Q: The target is a DUF2493 domain-containing protein from Candidatus Cloacimonadota.

Target sequence: MKLAVIGNKDFFGYKLFCKTISRHQNITTIISGGAPGTDAMAKRYAAENEIDFLEFPPQYDKFGPEAKHYRDRQIVDNCDMVLAFWDGNCEGTSYTIDYARKIKKKVIIKKIICQDVHI

Starting minibinder sequence: MSFEEFAEIFSGLEDGSLSDEEVFIYYHIALDFYRMVRNNDGYTQEEREFVIDVLEEVQDIMNERMEEQ

Computed backbone of the complex, before any changes:
């Protein structure tokens, strides 16, 4: 299975990341966007578990302001399923989830805490 | 806050000694410092990696406590 991993750029909870992703069996490739946080943890996990890793960075020189959205669609188009680590508010992650649902890709959302917590 | 001050705060941090409120406070400190240093040429790669390691630890503590509720 080709698993797309998306999520908040300020999420670094690797124990929770590993616990969540390890529930998915037969992962042959992890697909990510090359951003910090969730994407960086996906790369780390793939390396530690000897899983093939495919990265789609934004191509600003080709696509200008739409480079991130085009990259997000590339991620989804090339996967069998999406695993999203999402706080419910990150717009970039929301866009990718909406696109995946539109083209009928399976999406699993792990709710995370990544925004300022008011005390 | 300087990197040295940040490192002193978090070098002695022990999960078992913190209230839930203190964990959230330390999470905010770590996150704010990460946001300051992540694209700042005034910090070394080693310093940025230390900040990421701290943020990882505090987020994991916070996530575990949220799951216990």
């Amino acid at each position: 299975m080709k698993l797309a991993v998306i999520g908040n750029k300020d999420f670094f909870g690797y124990k929770l990341f590993c616990k969540t992703i390890s529930r998915h069996q037969n992962i042959t490739t992890i697909i990510s966007g090359g951003a910090p946080g969730t994407d960086a943890m996906a790369k780390r996990y793939a390396a530690e578990n000897e899983i093939d890793f495919l990265e789609f960075p934004p191509q600003y020189d080709k696509f200008g302001p739409e480079a991130k959205h085009y990259r997000d669609r590339q991620i989804v188009d090339n996967c069998d399923m999406v695993l999203a680590f999402w706080d419910g508010n990150c717009e970039g992650t929301s866009y990718t989830i909406d696109y995946a649902r539109k083209i009928k890709k399976k999406v699993i959302i792990k709710k995370i805490i990544c925004q300022d917590v008011h005390i | 806050m300087s990197f040295e001050e940040f490192a002193e705060i978090f070098s002695g941090l022990e999960d078992g000694s913190l209230s839930d409120e203190e964990v959230f406070i330390y999470y905010h400190i770590a996150l704010d410092f990460y946001r300051m240093v992540r694209n700042n040429d005034g910090y070394t790669q080693e310093e940025r990696e230390f900040v990421i390691d701290v943020l990882e630890e505090v987020q994991d503590i916070m996530n575990e406590r949220m799951e216990e509720q």

A: All structures here, and all verdicts on whether a change helps, harms or preserves binding, are computed rather than measured.

Q: R35→Y in the binder: keep or toss, going by predicted binding?

A: Either; predicted binding is about the same, so the starting design remains the template. R35, in the binder's second helix, forms salt bridges with target D10 and D116, whereas the neutral tyrosine only grazes target D10 and Q115. Elsewhere, binder H28 loses a backbone hydrogen bond and binder E64 pairs with target K15. The arginine's salt bridges seem dispensable, or their loss is offset.

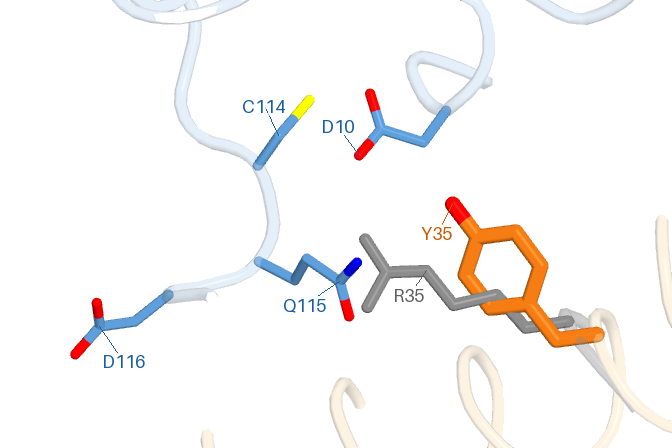
R35→Y beside target D10, Q115 and D116, with the old side chain in gray, the new one in orange and target residues in blue. Dashes in these pictures mark polar contacts in a single prediction; the discussion ignores those that don't recur across predictions.

Q: Which direction does predicted affinity move with D60→Y?

A: Downward, and the template stays. D60, in the third helix, lies against target G13 and K15 and hydrogen-bonds to the backbone of Y14 and K15. With tyrosine, the complex has no reliable modelled arrangement. A small carboxylate is well suited to accepting hydrogen bonds from backbone amides, a job a bulky ring probably cannot take over.

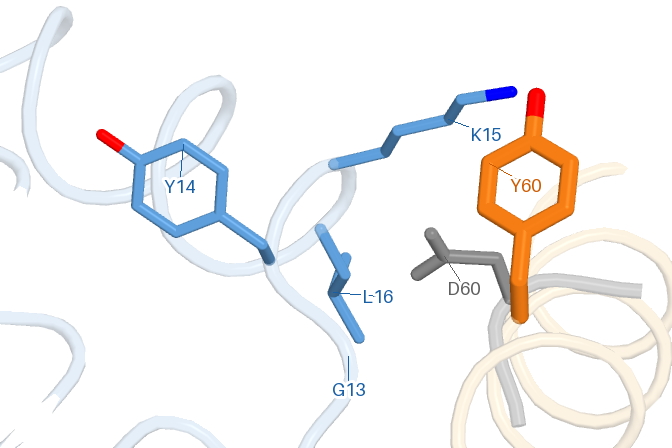
D60→Y with target G13, Y14, K15 and L16.

Q: Is E56→W expected to disrupt the binder's association with the target?

A: Yes, predicted association weakens, so the glutamate is retained. Sitting one turn before D60, it rests against target F12 and Y14 and forms a salt bridge with target R44. The tryptophan version cannot be placed with confidence. Aromatic neighbors might seem to invite another ring, but lost charge pairing and added bulk may outweigh that.

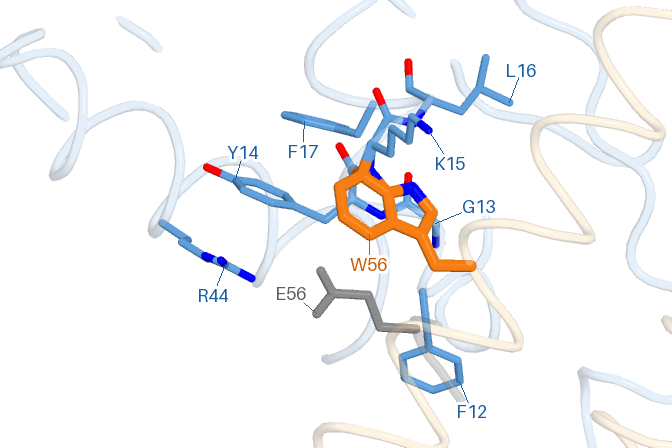
E56→W among target residues including F12, Y14 and R44.

Q: Would the predictions prefer M66→L over the template for engaging the target?

A: Yes, it is predicted to bind better and becomes the template. Near the end of the third helix, both methionine and leucine pack against target I113. The less flexible leucine may fit that hydrophobic surface more snugly. The second helix adjusts too: binder Y27 gains packing and a backbone hydrogen bond at target Q115, and binder Y34 hydrogen-bonds to target D10 as R35 releases it.

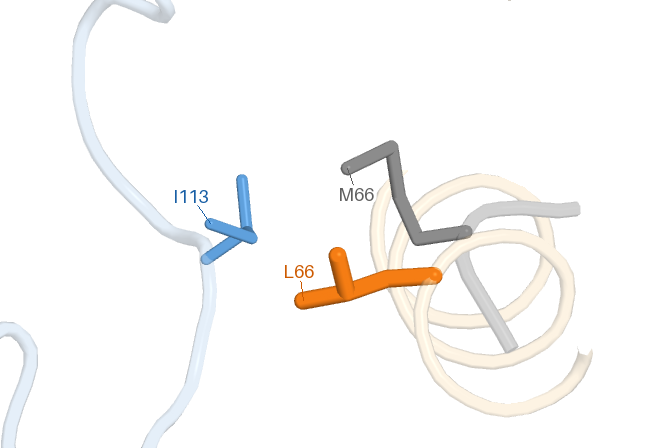
M66→L next to target I113.

Q: Does H28→V make the modelled association less stable?

A: Yes, less stable, so H28 stays. This second-helix histidine packs against target V117 and hydrogen-bonds to its backbone. Valine touches target Q115 instead, and binder F24 also loses hold of V117. A short, branched side chain may lack the reach to engage the target's tail, though several other contacts rearrange and blur the cause.

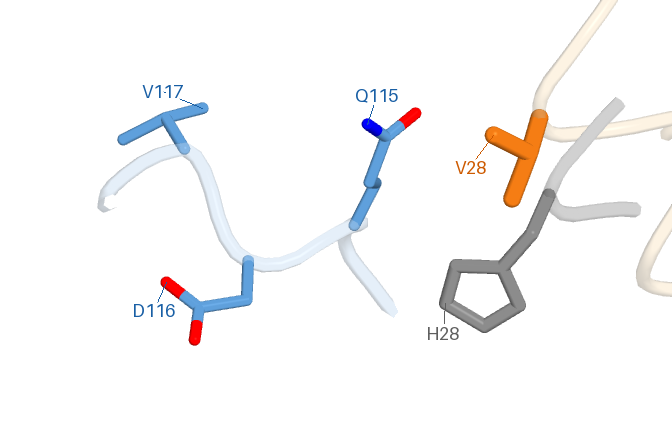
H28→V with target Q115, D116 and V117.

Q: L66→V: keep or toss, as far as predicted binding goes?

A: Toss; predicted binding worsens, and L66 carries on. Valine still meets target I113, but binder Y27 and L31 lose their contacts with target Q115. Since methionine, leucine and valine all touch I113, shape presumably separates them. Valine is shorter and less comfortable in a helix than leucine.

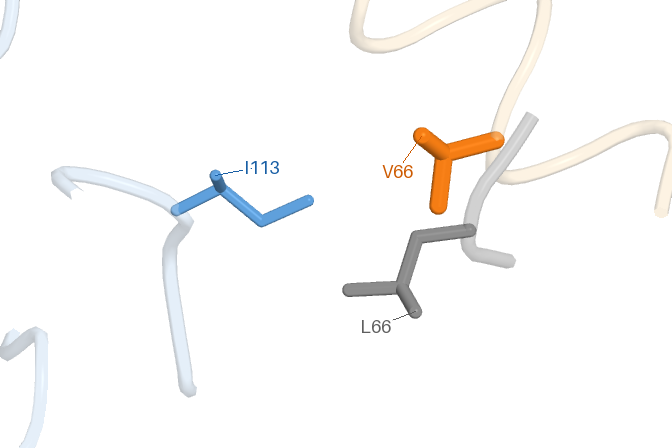
L66→V next to target I113.

Q: Which way does computed affinity go with R38→Y?

A: Sharply downward, leaving the template as it is. R38, in the loop after the second helix, forms a salt bridge with target D10. Tyrosine gives that up to lie against target P36, while binder Y27, H28 and L31 lose contacts with the target's tail. The positive charge may help position the neighboring helix, especially as R35 does not pair with D10 in this template.

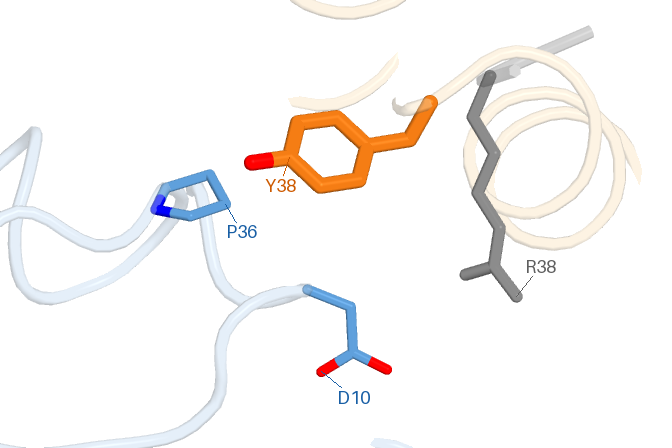
R38→Y with target D10 and P36.

Q: Does L55→K disrupt the association in the predictions?

A: Yes, predicted association suffers badly, and the change is dropped. L55, in the third helix, packs against target F12. With lysine, no dependable binding arrangement emerges. The likely problem is a charge placed where the phenylalanine ring needs a nonpolar partner.

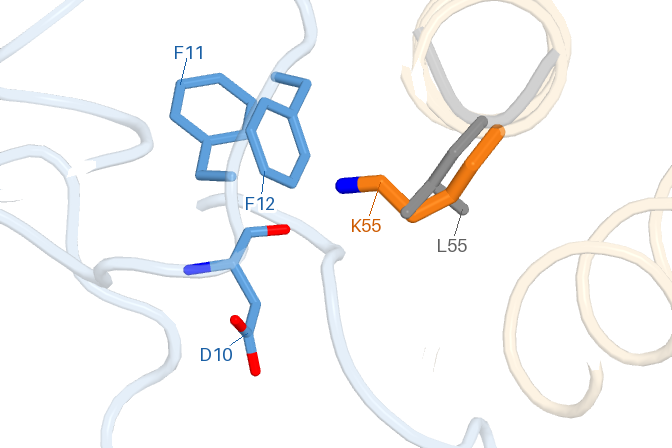
L55→K laid onto the earlier design's pose, with target D10, F11 and F12.

Q: Would L55→I be preferred over the template in the predictions?

A: No, the template is predicted to bind far better and stays. Isoleucine also leaves the placement on the target uncertain, although it matches leucine in size and hydrophobicity. Being nonpolar is therefore not enough. Isoleucine branches closer to the backbone, which may spoil the fit against target F12 or the binder's own helix packing.

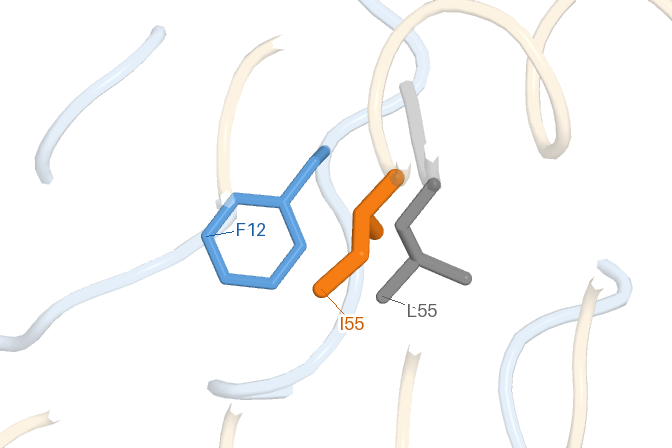
L55→I next to target F12.

Q: Does D60→K make the computed association less stable?

A: Yes, much less stable, so D60 is retained. In this template it lies against target G13 and K15 and hydrogen-bonds to the backbone of K15 and L16. The lysine version finds no convincing placement. Lysine cannot accept those bonds and brings a positive charge near target K15. Together with the tyrosine result, this suggests a need for a compact acceptor where the target's helix begins.

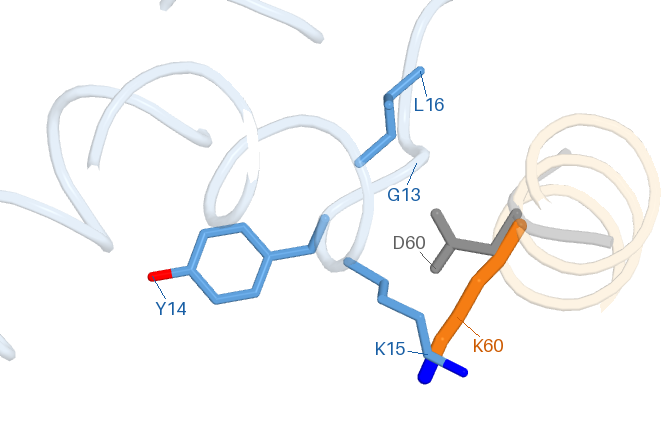
D60→K laid onto the earlier design's pose, with target G13, Y14, K15 and L16.

Q: Y27→N: keep or toss, on predicted binding?

A: Keep; predicted binding improves greatly, and this becomes the template. Y27, in the second helix, packs against target I113, C114 and Q115 and hydrogen-bonds to the backbone of the latter two. Asparagine retains only the bond to C114. Meanwhile binder H28 switches from target V117 to a hydrogen bond with D116, binder R35 regains target D10, and binder D32 no longer sits near the like-charged D116. Perhaps the smaller side chain lets the target's tail settle more favorably.

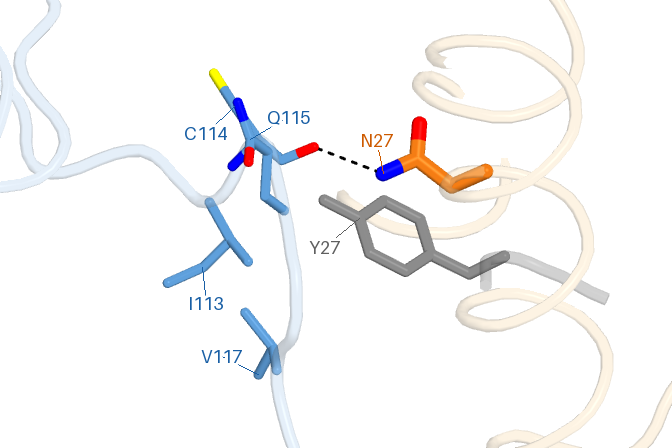
Y27→N with target I113, C114, Q115 and V117.

Q: Which direction does predicted affinity move with F24→I + Q59→A + N63→F?

A: Steeply downward, so none of these is kept. In the second helix, I24 holds target I119 but loses V117. In the third, A59 still touches target F12 but gives up the glutamine's hydrogen bonds to the backbone of D10, F12 and G13. F63 extends the asparagine's contact with target L16 to F11, G13 and Q115, and the binder shifts on the target. Losing Q59's bonds is a plausible cause, but the changes cannot be judged separately.

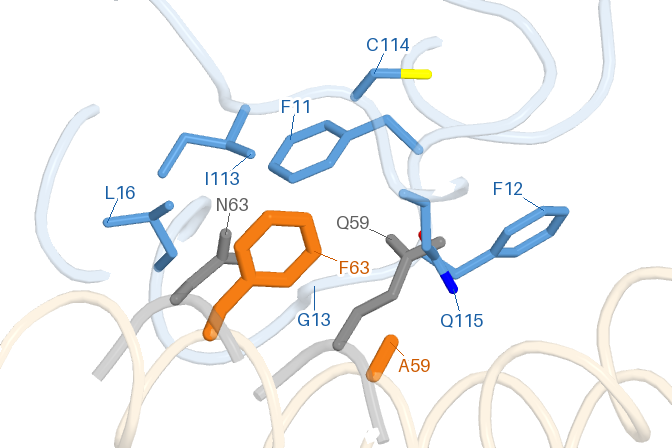
N63→F and Q59→A among target residues including F11, F12, G13 and L16.

Q: Is F24→V + N27→F + Q59→I predicted to disrupt the association?

A: Yes, severely, and the template stands. No trustworthy arrangement is found, so the new contacts are unknown. The changes shrink the side chain covering target V117 and I119, put a ring back beside target C114, and remove the amide that bonds to the backbone around target F12. Both combinations that replace Q59 fare badly, but both also replace F24, so the blame remains open.

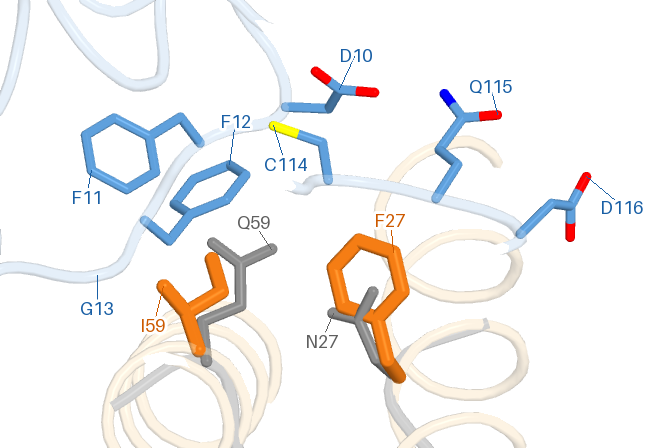
Q59→I and N27→F laid onto the earlier design's pose, with target residues including F12, G13, C114 and Q115.

Q: Would the predictions favor M62→E over the template?

A: No, the template is expected to bind far better, and M62 stays. This third-helix methionine only brushes target I113, and glutamate only brushes Q115. Binder H28 loses its bond to target D116, and binder I52 leaves target F12. Such faint direct contacts hardly explain so large a drop; a charge may be poorly tolerated in this nonpolar neighborhood.

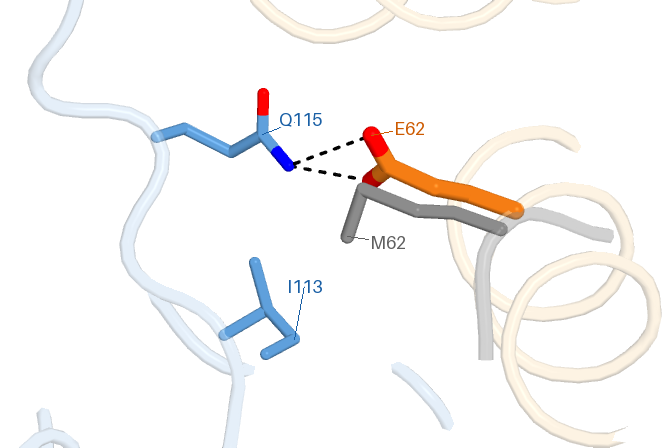
M62→E with target I113 and Q115.

Q: Does R35→N make the modelled association less stable?

A: No, predicted stability is about the same, and the template keeps R35. The salt bridge with target D10 disappears, and asparagine makes no lasting contact of its own. Binder H28 loses its bond to target D116, while binder F24 gains packing there. As with tyrosine, position 35 appears tolerant of losing its charge.

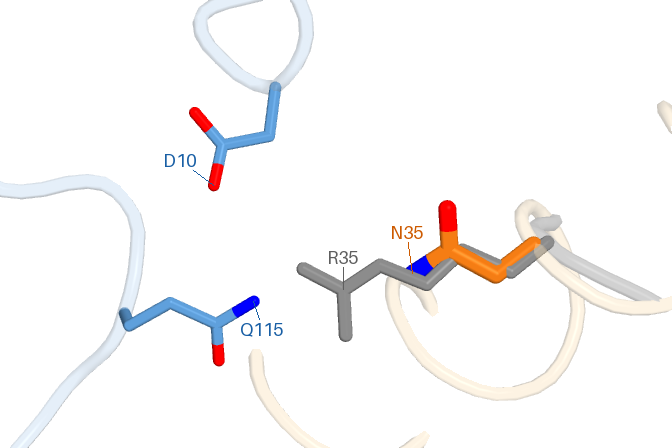
R35→N with target D10 and Q115.

Q: H28→K + L31→I + N63→Y: keep or toss, by predicted binding?

A: Keep; predicted binding improves, and all three enter the template. K28 gives up the histidine's bond to target D116 and only skims V117 and I119. I31, a turn along the second helix, stays on target D10 and trades F12 for Q115. Where N63 touched only target L16, tyrosine packs against F11, L16, I112 and I113 and hydrogen-bonds to the I113 backbone. Binder N27 also bonds to target Q115, and binder E67 gains packing on target L16. The tyrosine's reach is an attractive explanation, but the gain belongs to the combination.

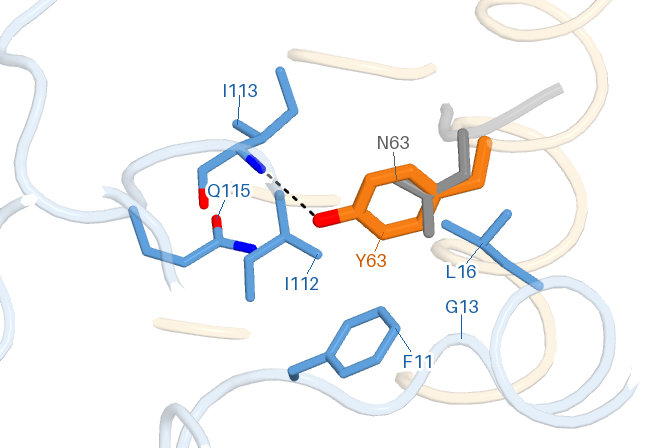
N63→Y among target residues including F11, L16, I112 and I113.

Q: Which direction does computed affinity move with Y63→W?

A: Far downward, so Y63 stays. Tryptophan packs against the same target residues, F11, L16, I112 and I113, but loses the hydrogen bond to the I113 backbone, and binder E67 comes away from target L16. The site seems to reward tyrosine's particular ring size and hydroxyl more than aromatic bulk alone.

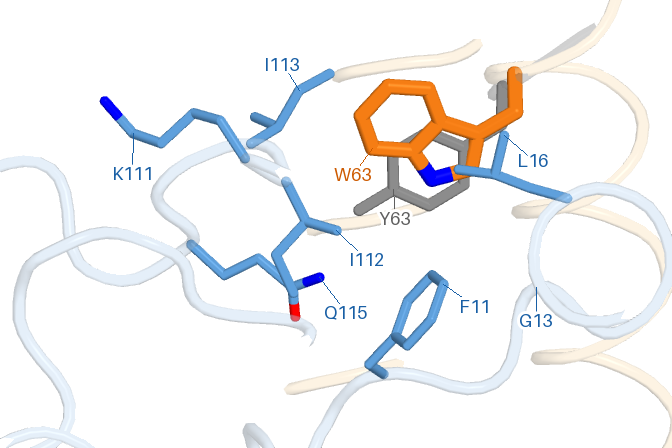
Y63→W among target residues including F11, L16, I112 and I113.

Q: Which design comes out best overall?

A: The one carrying Y27→N + H28→K + L31→I + N63→Y + M66→L. It is predicted to bind far better than the starting design, with a confidently modelled interface.

Final sequence: MSFEEFAEIFSGLEDGSLSDEEVFIYNKIAIDFYRMVRNNDGYTQEEREFVIDVLEEVQDIMYERLEEQ

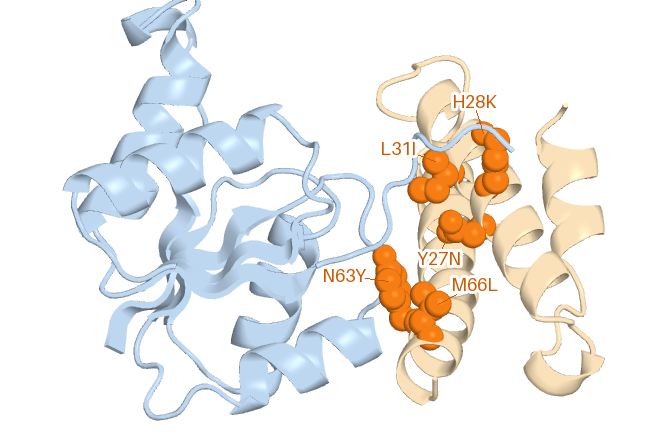
The whole final complex, with the target in pale blue, the binder in pale orange and side chains that differ from the start as orange spheres.

Q: What does this target want from a binder?

A: The predictions favor a third helix that combines close packing with backbone hydrogen bonds. Binder Y34, I52 and L55 surround target F12, with leucine strongly preferred at 55 over isoleucine or lysine. Binder Q59 and D60 bond to the target backbone between D10 and K15, although Q59's importance is not isolated. Acids at binder 56 and 67 pair with target R44 and with K19 and K110, respectively.

Around target I113, the predictions favor methionine over glutamate at binder 62, tyrosine over tryptophan at 63, and leucine over methionine or valine at 66. Facing the target's tail, they favor a small polar asparagine at 27. Arginine is preferred to tyrosine at 38, while 35 is forgiving. They argue against valine at 28, tryptophan at 56, and tyrosine or lysine at 60.